The target was Peptidase S14.

Target sequence: MTTIVYDAKIRRMASDSRAFSGSSHPIGAKRKIHRIEAGKYKGSLLGVSSTVPGMNEFVTQWVTGGMSKEAFGTNEPDFEALLVKVDGSRFFFNNSIYPSGPIEADFIAIGSGCAYALGAFRAGADMLGAVNVAIECDPFSEPPIVTLQLDTSDANQPSKIGRVVRLFRKYRGTATQ

Starting minibinder sequence: EEIMLGSRNAELELADGSVLTLYIGLVETEDGIFMIPAVDNNGERVPLSEADRKKVMDILEEAYAERQARALQ

Predicted complex (target, then binder):
């Protein structure tokens, strides 16, 4: 129940925020993309899509610990994941602890909304537009759109944004219901 | 963690006279709202002057307002 994308040109990952636990009703927001903070894959971006409670956190910890077969143990690999290493190389996990890759595609999408996002991107949408289309089409994808930049050397620049902040806050407050 | 507020590819004439197509956008963090680094067609970051940042803000505000007006129709 997820839309996760990576745009290789701008080196940025994005996702929806829908939390779902086997009910047709939303249960809140869920963080689906992460920066790996330690270990062999430190600095990598990881997106995880799974219907299994706790799987996103487990896979994130598993990657942080080095992705050994032993550490995964006997758990069923009921997840999709997109791993982007610091060198930009990209790897896809499809219900397996053994990834495909490195992937050469300039835009990668995983999860229940992936076809909508990929189609929109190929039709001319940017990354944000592609995820927005997936949110509109996939009943299991939901705003807000969360994003991570692969490169951390230049942080985002502060904005002088009085008019824009007021506009964004107005619509964000309205959209929460 | 960042919430994407808006973005687009836009053609801009920069203060130095060059004309580039740039990916531009805004994100919200716990520390406030920030402009993402502008990236050209080759994926290279392009530093922006204060005047260029103002142009970027005007473009993003217009795009956001237009999108919201369509959503309300």
């Amino acid at each position: 129940m997820t839309t996760i994308v990576y745009d290789a040109k701008i080196r940025r990952m994005a996702s929806d925020s829908r939390a779902f636990s086997g009910s047709s009703h939303p249960i809140g927001a869920k963080r689906k993309i992460h920066r790996i903070e330690a270990g062999k894959y430190k600095g990598s971006l990881l997106g995880v899509s799974s219907t299994v409670p706790g799987m996103n956190e487990f896979v994130t910890q598993w990657v942080t610990g080095g992705m050994s077969k032993e550490a995964f143990g006997t758990n069923e690999p009921d997840f999709e994941a997109l791993l982007v290493k610091v060198d930009g190389s990209r790897f896809f996990f499809n219900n397996s602890i053994y990834p495909s890759g490195p992937i050469e595609a300039d835009f990668i999408a995983i999860g229940s909304g992936c076809a909508y996002a990929l189609g929109a991107f190929r039709a001319g949408a940017d990354m944000l537009g592609a995820v927005n289309v997936a949110i509109e089409c996939d009943p299991f994808s939901e705003p807000p759109i969360v994003t991570l930049q692969l490169d951390t050397s230049d942080a985002n620049q502060p904005s002088k944004i009085g008019r824009v902040v007021r506009l964004f806050r107005k619509y964000r407050g309205t959209a929460t219901q | 963690e960042e919430i994407m507020l808006g973005s687009r590819n836009a053609e801009l004439e920069l203060a130095d006279g060059s004309v580039l197509t740039l990916y531009i956008g805004l994100v919200e963090t716990e520390d406030g709202i920030f402009m993402i680094p502008a990236v050209d067609n080759n994926g290279e970051r392009v530093p922006l002057s204060e005047a260029d940042r103002k142009k970027v803000m005007d473009i993003l505000e217009e795009a956001y307002a237009e999108r919201q007006a369509r959503a309300l129709q």

No experiment stands behind the structures or binding outcomes described here; all are computed predictions.

The first variant, with L to A at position 5 and E to W at position 28 of the binder, was modelled as a far weaker binder. L5 had rested against target F168, and E28 had formed a salt bridge with target R172. Alanine shortened a hydrophobic side chain and tryptophan removed a charge, so either could have mattered, but no reliable binding arrangement emerged.

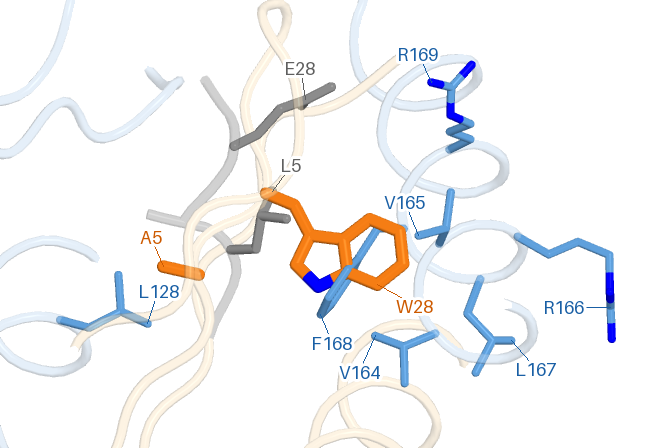
L to A at position 5 and E to W at position 28, overlaid on the earlier pose near target L128 and F168, with old side chains gray, new ones orange and target residues blue. Here and below, any dashes link polar atoms that lie close in one sampled model; a bond that most other predictions lack is treated as absent in the text.

When F to T at position 34 and E to D at position 61 were applied to the starting design, predicted binding went down. F34 had covered target N156, Q157 and P158, whereas threonine only grazed P158. Aspartate kept the charge of E61 but lost its salt bridge to target R163 and its packing against R163 and V164. Both replacements probably lacked reach, and a backbone hydrogen bond from binder M35 to target Q157 also disappeared.

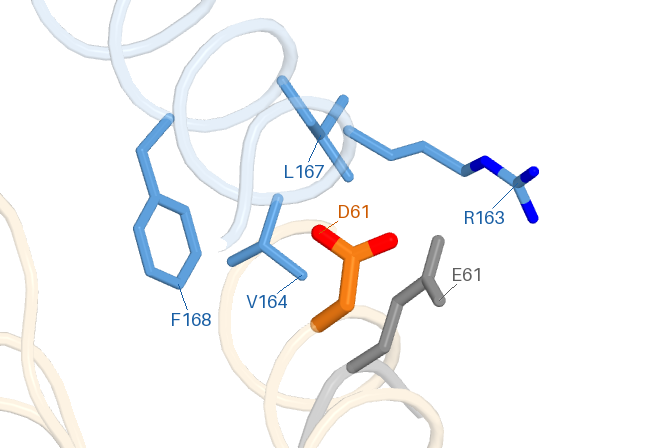
E to D at position 61, with target R163, V164, L167 and F168.

Combining E to H at position 28, N to Y at position 41 and L to M at position 72 was a large loss for predicted binding. The complex could not be modelled with confidence. Binder N41 had only brushed target K9, and L72 had made no lasting contact, so suspicion fell on the removal of E28, although its effect was not isolated.

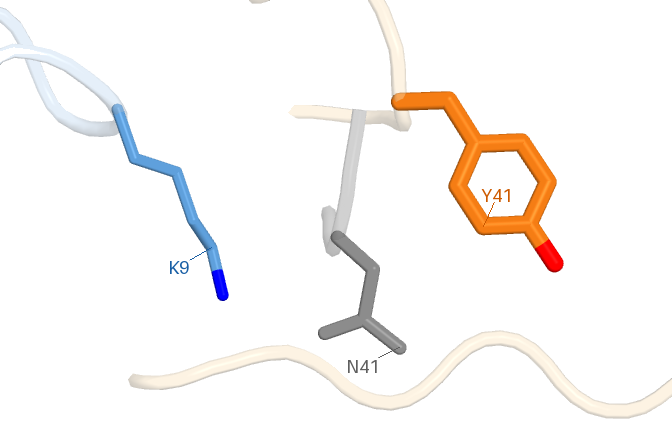
N to Y at position 41, overlaid on the earlier pose beside target K9.

The variant with E to D at position 1, E to I at position 28 and R to L at position 67 showed sharply reduced computed binding. E1 had paired with target R31, and R67 had lightly touched target L128; the new contacts were uncertain. Three different replacements of E28 had now accompanied large losses, suggesting a preference for glutamate there.

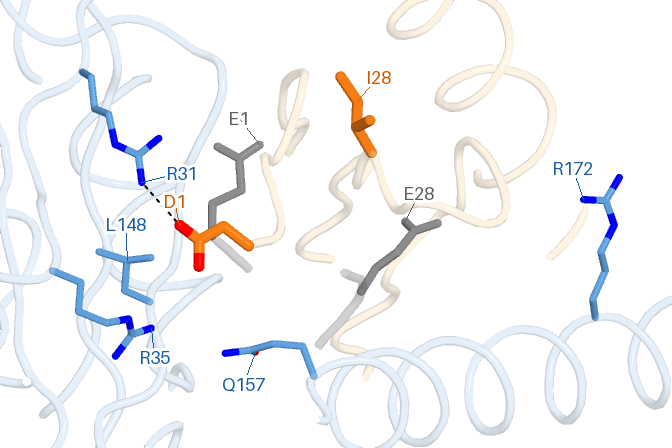
E to D at position 1 and E to I at position 28, with target residues including R31 and R172.

The variant carrying E to D at position 1, Y to W at position 23 and M to L at position 57 was modelled as a stronger binder, and replaced the starting design as the current lead. D1 kept the salt bridge to target R31. W23 retained tyrosine's contacts with target I10 and D126, while adding packing against R12 and a hydrogen bond to D126, as suits a broad ring bearing an NH donor. L57 touched target I161 as well as V164. Binder I33 also gained a backbone hydrogen bond with target I161, and credit could not be assigned to one change.

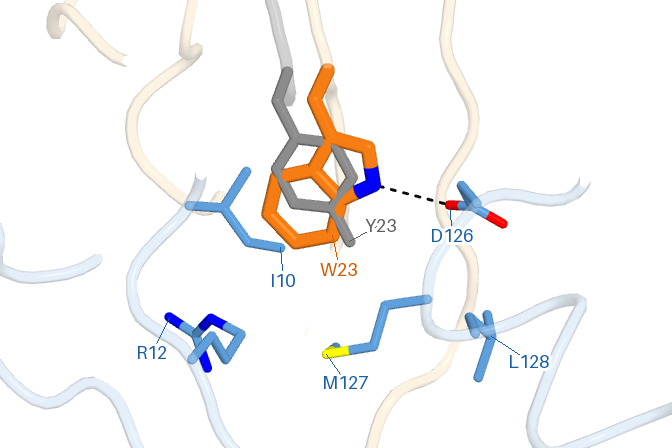
Y to W at position 23, with target I10, R12 and D126.

With D to E at position 31 and M to H at position 35 applied to the current lead, predicted binding fell steeply. Position 31 lost its backbone hydrogen bond to target K160, and position 35 its packing against target I161. The binder shifted: the backbone partner of position 35 moved from target S159 to Q157, and that of I33 from target I161 to S159. This slip of two residues suggested that the alignment of the binder's third strand with the target loop mattered.

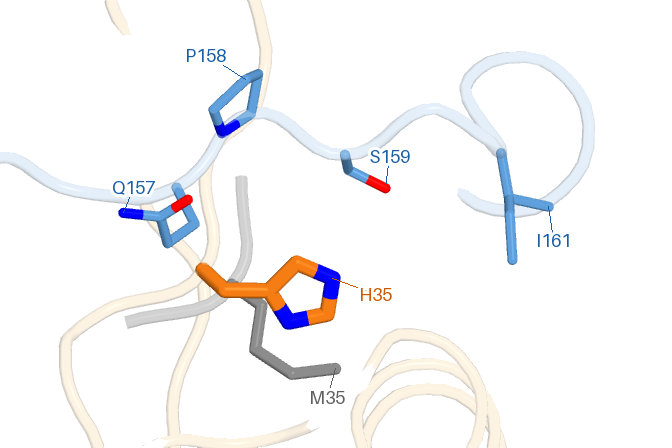
M to H at position 35, with target Q157, P158, S159 and I161.

Together, F to R at position 34 and V to Y at position 39 were about neutral for predicted binding, and were not kept. Arginine lay along target P158, S159 and K160 as phenylalanine had, but brought a positive charge close to that lysine. Y39 preserved contact with target I10 and added hydrogen bonds to Q149 and N156. Gains and losses may have cancelled. The bridge from binder E28 to target R172 also vanished, so its loss alone was a doubtful explanation for the earlier results.

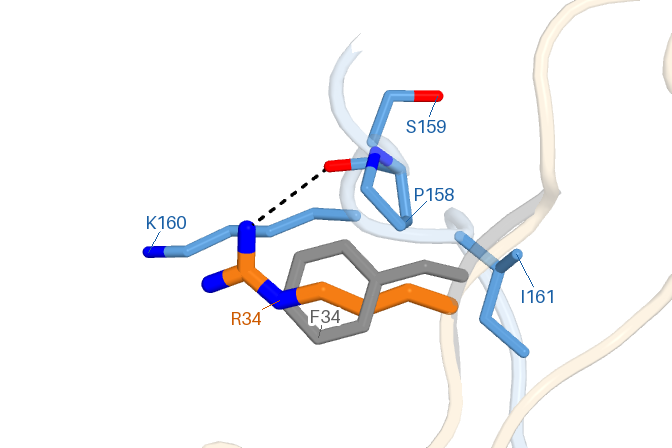
F to R at position 34, with target P158, S159, K160 and I161.

The variant with M to R at position 4 and N to H at position 9 showed greatly reduced predicted binding and had no dependable pose. On the binder's first strand, M4 had nestled among target L128, I145 and T147 while pairing its backbone with I145; N9 had been peripheral. Placing a charge in that largely hydrophobic patch was the likelier cause.

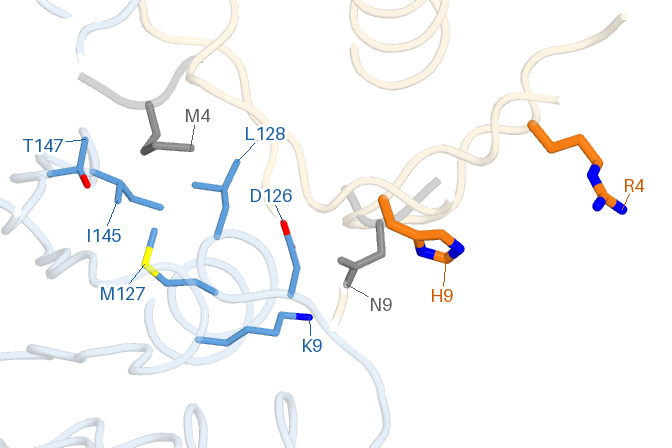
M to R at position 4 and N to H at position 9, overlaid on the earlier pose near target K9, L128, I145 and T147.

Modelled with the target, the variant bearing V to I at position 27 and F to W at position 34 appeared to bind more strongly, and became the current lead. Both positions kept their target partners, P158 for I27 and P158, S159 and K160 for W34, while binder L26 gained contact with target I161. The larger side chains plausibly covered the same loop more fully.

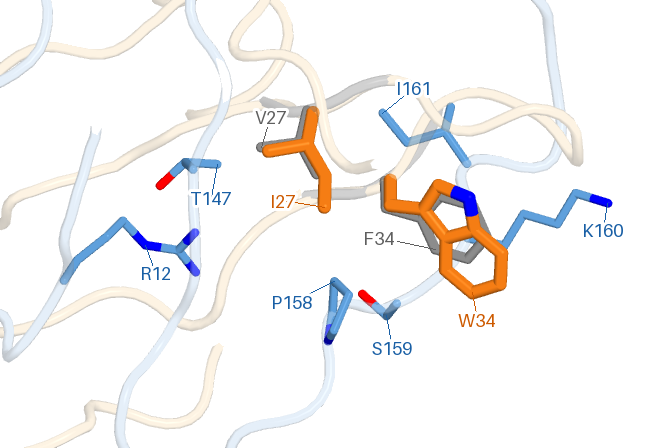
V to I at position 27 and F to W at position 34, with target P158, S159 and K160.

When K to D at position 54 and R to Y at position 67 were applied, predicted binding went up, and both helix changes passed into the current lead. R67 had only skimmed target N132, whereas the tyrosine settled against both L128 and N132. K54 had lacked a steady partner, and D54 made slight contact with target R163. Added packing and a more compatible charge near that arginine could each have helped.

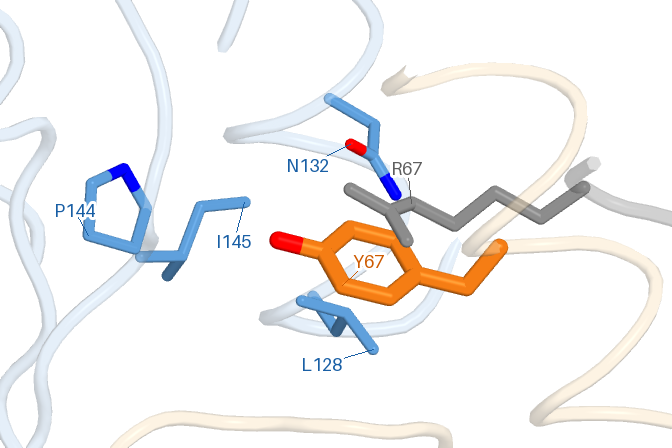
R to Y at position 67, with target L128, N132, P144 and I145.

The pairing of W to E at position 34 with Y to R at position 67 was a large loss for computed binding, and left the binder's placement uncertain. It removed one ring from target P158, S159 and K160, and another from target L128 and N132. Because earlier leads had accommodated R67, glutamate at position 34 was the stronger suspect, despite the nearby target lysine.

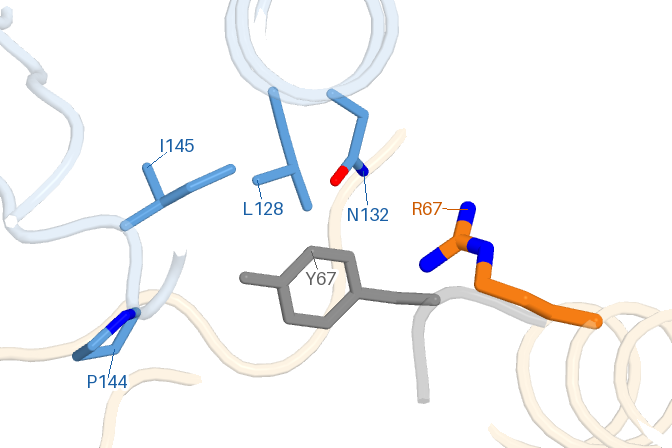
Y to R at position 67, overlaid on the earlier pose near target L128 and N132.

The variant with W to F at position 23, I to R at position 33 and M to L at position 35 showed much weaker predicted binding. No trustworthy pose was found. Phenylalanine lacked the ring donor that W23 could offer target D126, and arginine put a charge where I33 had lain against target I161. M35 had bonded to target S159 through its backbone, which leucine could in principle also do.

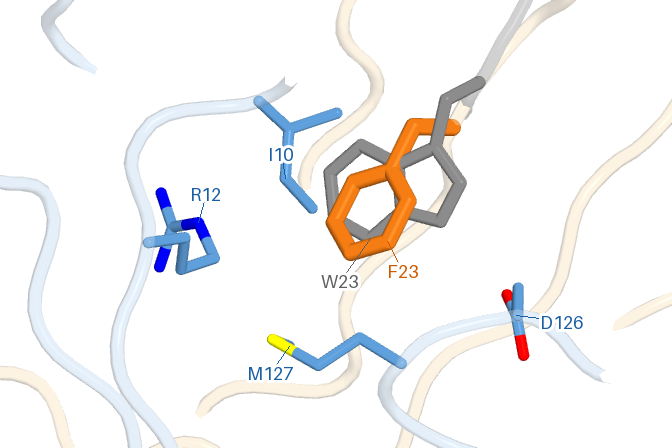
W to F at position 23, overlaid on the earlier pose near target I10, R12 and D126.

The variant with N to T at position 9 and R to V at position 45 was, as modelled, much the same as a binder, and the current lead stood. Position 9 remained marginal. Valine gave up the packing and hydrogen bond that R45 had made with target A155, suggesting that this loop contact contributed little.

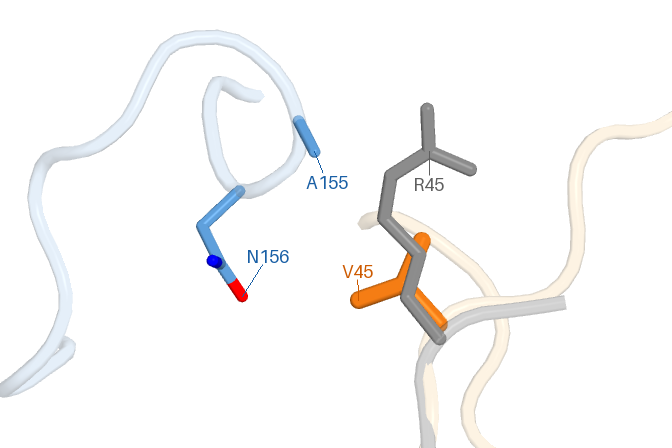
R to V at position 45, with target A155 and N156.

Once E to K at position 2 and I to Q at position 33 were introduced, expected binding dropped sharply, with no convincing arrangement of the complex. E2 had formed a salt bridge with target R12, which lysine would tend to repel. Glutamine offered a polar amide where I33 had met the hydrophobic target I161. Either mismatch could have been responsible.

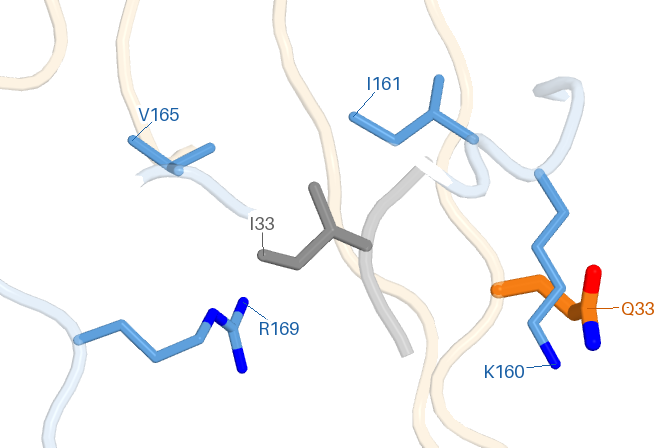
I to Q at position 33, overlaid on the earlier pose near target K160, I161 and V165.

Changing E to Y at position 2 and Y to V at position 67 was a loss for predicted binding. Y2 kept the backbone hydrogen bond to target T147 but lost the salt bridge to R12, and V67 scarcely reached target L128 and N132. Backbone pairing apparently could not make up for the missing side-chain contacts.

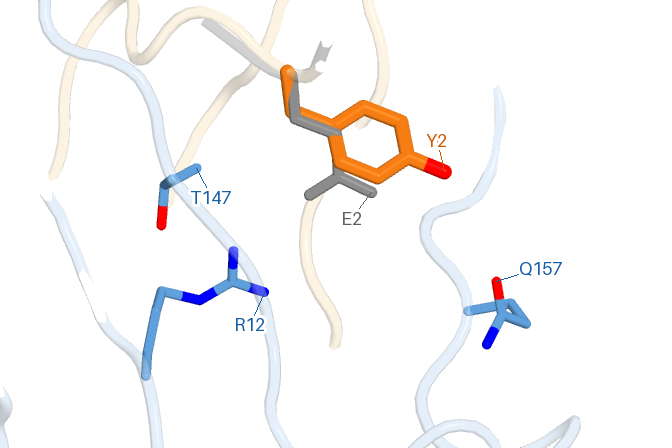
E to Y at position 2, with target R12, T147 and Q157.

The variant with I to E at position 33 and L to P at position 57 showed severely reduced binding in the prediction. The binder moved, and position 33 lost both its backbone bond and its packing with target I161. L57 had leaned on target I161 and R163, whereas proline made no stable contact and, lacking a backbone NH, may also have disturbed the helix.

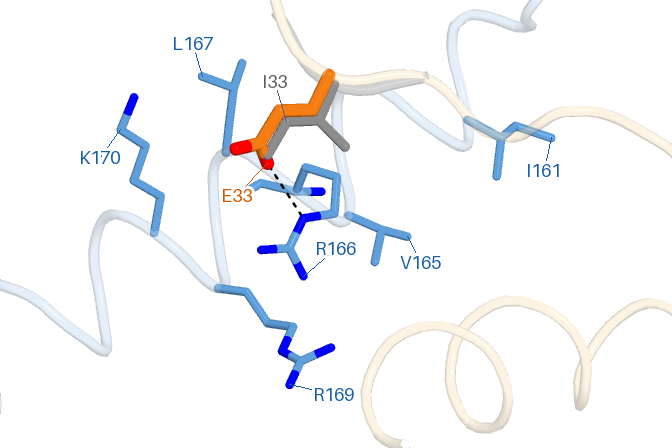
I to E at position 33, with target I161, V165 and R166.

The best design overall was the lead established by the changes to D54 and Y67, which also carried D1, W23, I27, W34 and L57. It was predicted to bind far better than the start, with a confidently modelled interface.

Final sequence: DEIMLGSRNAELELADGSVLTLWIGLIETEDGIWMIPAVDNNGERVPLSEADRDKVLDILEEAYAEYQARALQ

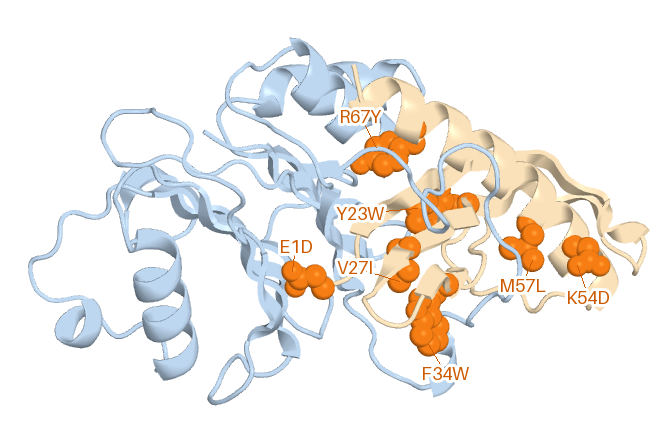
The whole final complex, with the target pale blue, the binder pale orange and side chains that differ from the start as orange spheres.

The predictions favored a binder that paired its backbone with two stretches of the target: positions 2 and 4 with target T147 and I145, and positions 33 and 35 with target I161 and S159. Around these pairings they favored hydrophobic side chains, with M4 against target L128 and I145, I27 against target P158, and I33 and L57 against target I161. Large aromatic rings suited position 23, beside target I10, R12 and D126; position 34, along target P158 to K160; and position 67, at target L128 and N132. Acidic binder residues met the target's arginines, D1 pairing with R31, E2 with R12, and D58 and E61 with R163.

The predictions disfavored charged or polar replacements at positions 4 and 33, loss of the acid at position 2, shorter side chains at positions 34, 61 and 67, proline at position 57, and changes that shifted the third strand's alignment. They also favored keeping E28, although the final contacts did not explain why. Because every variant combined changes, each preference for a single position remained an inference.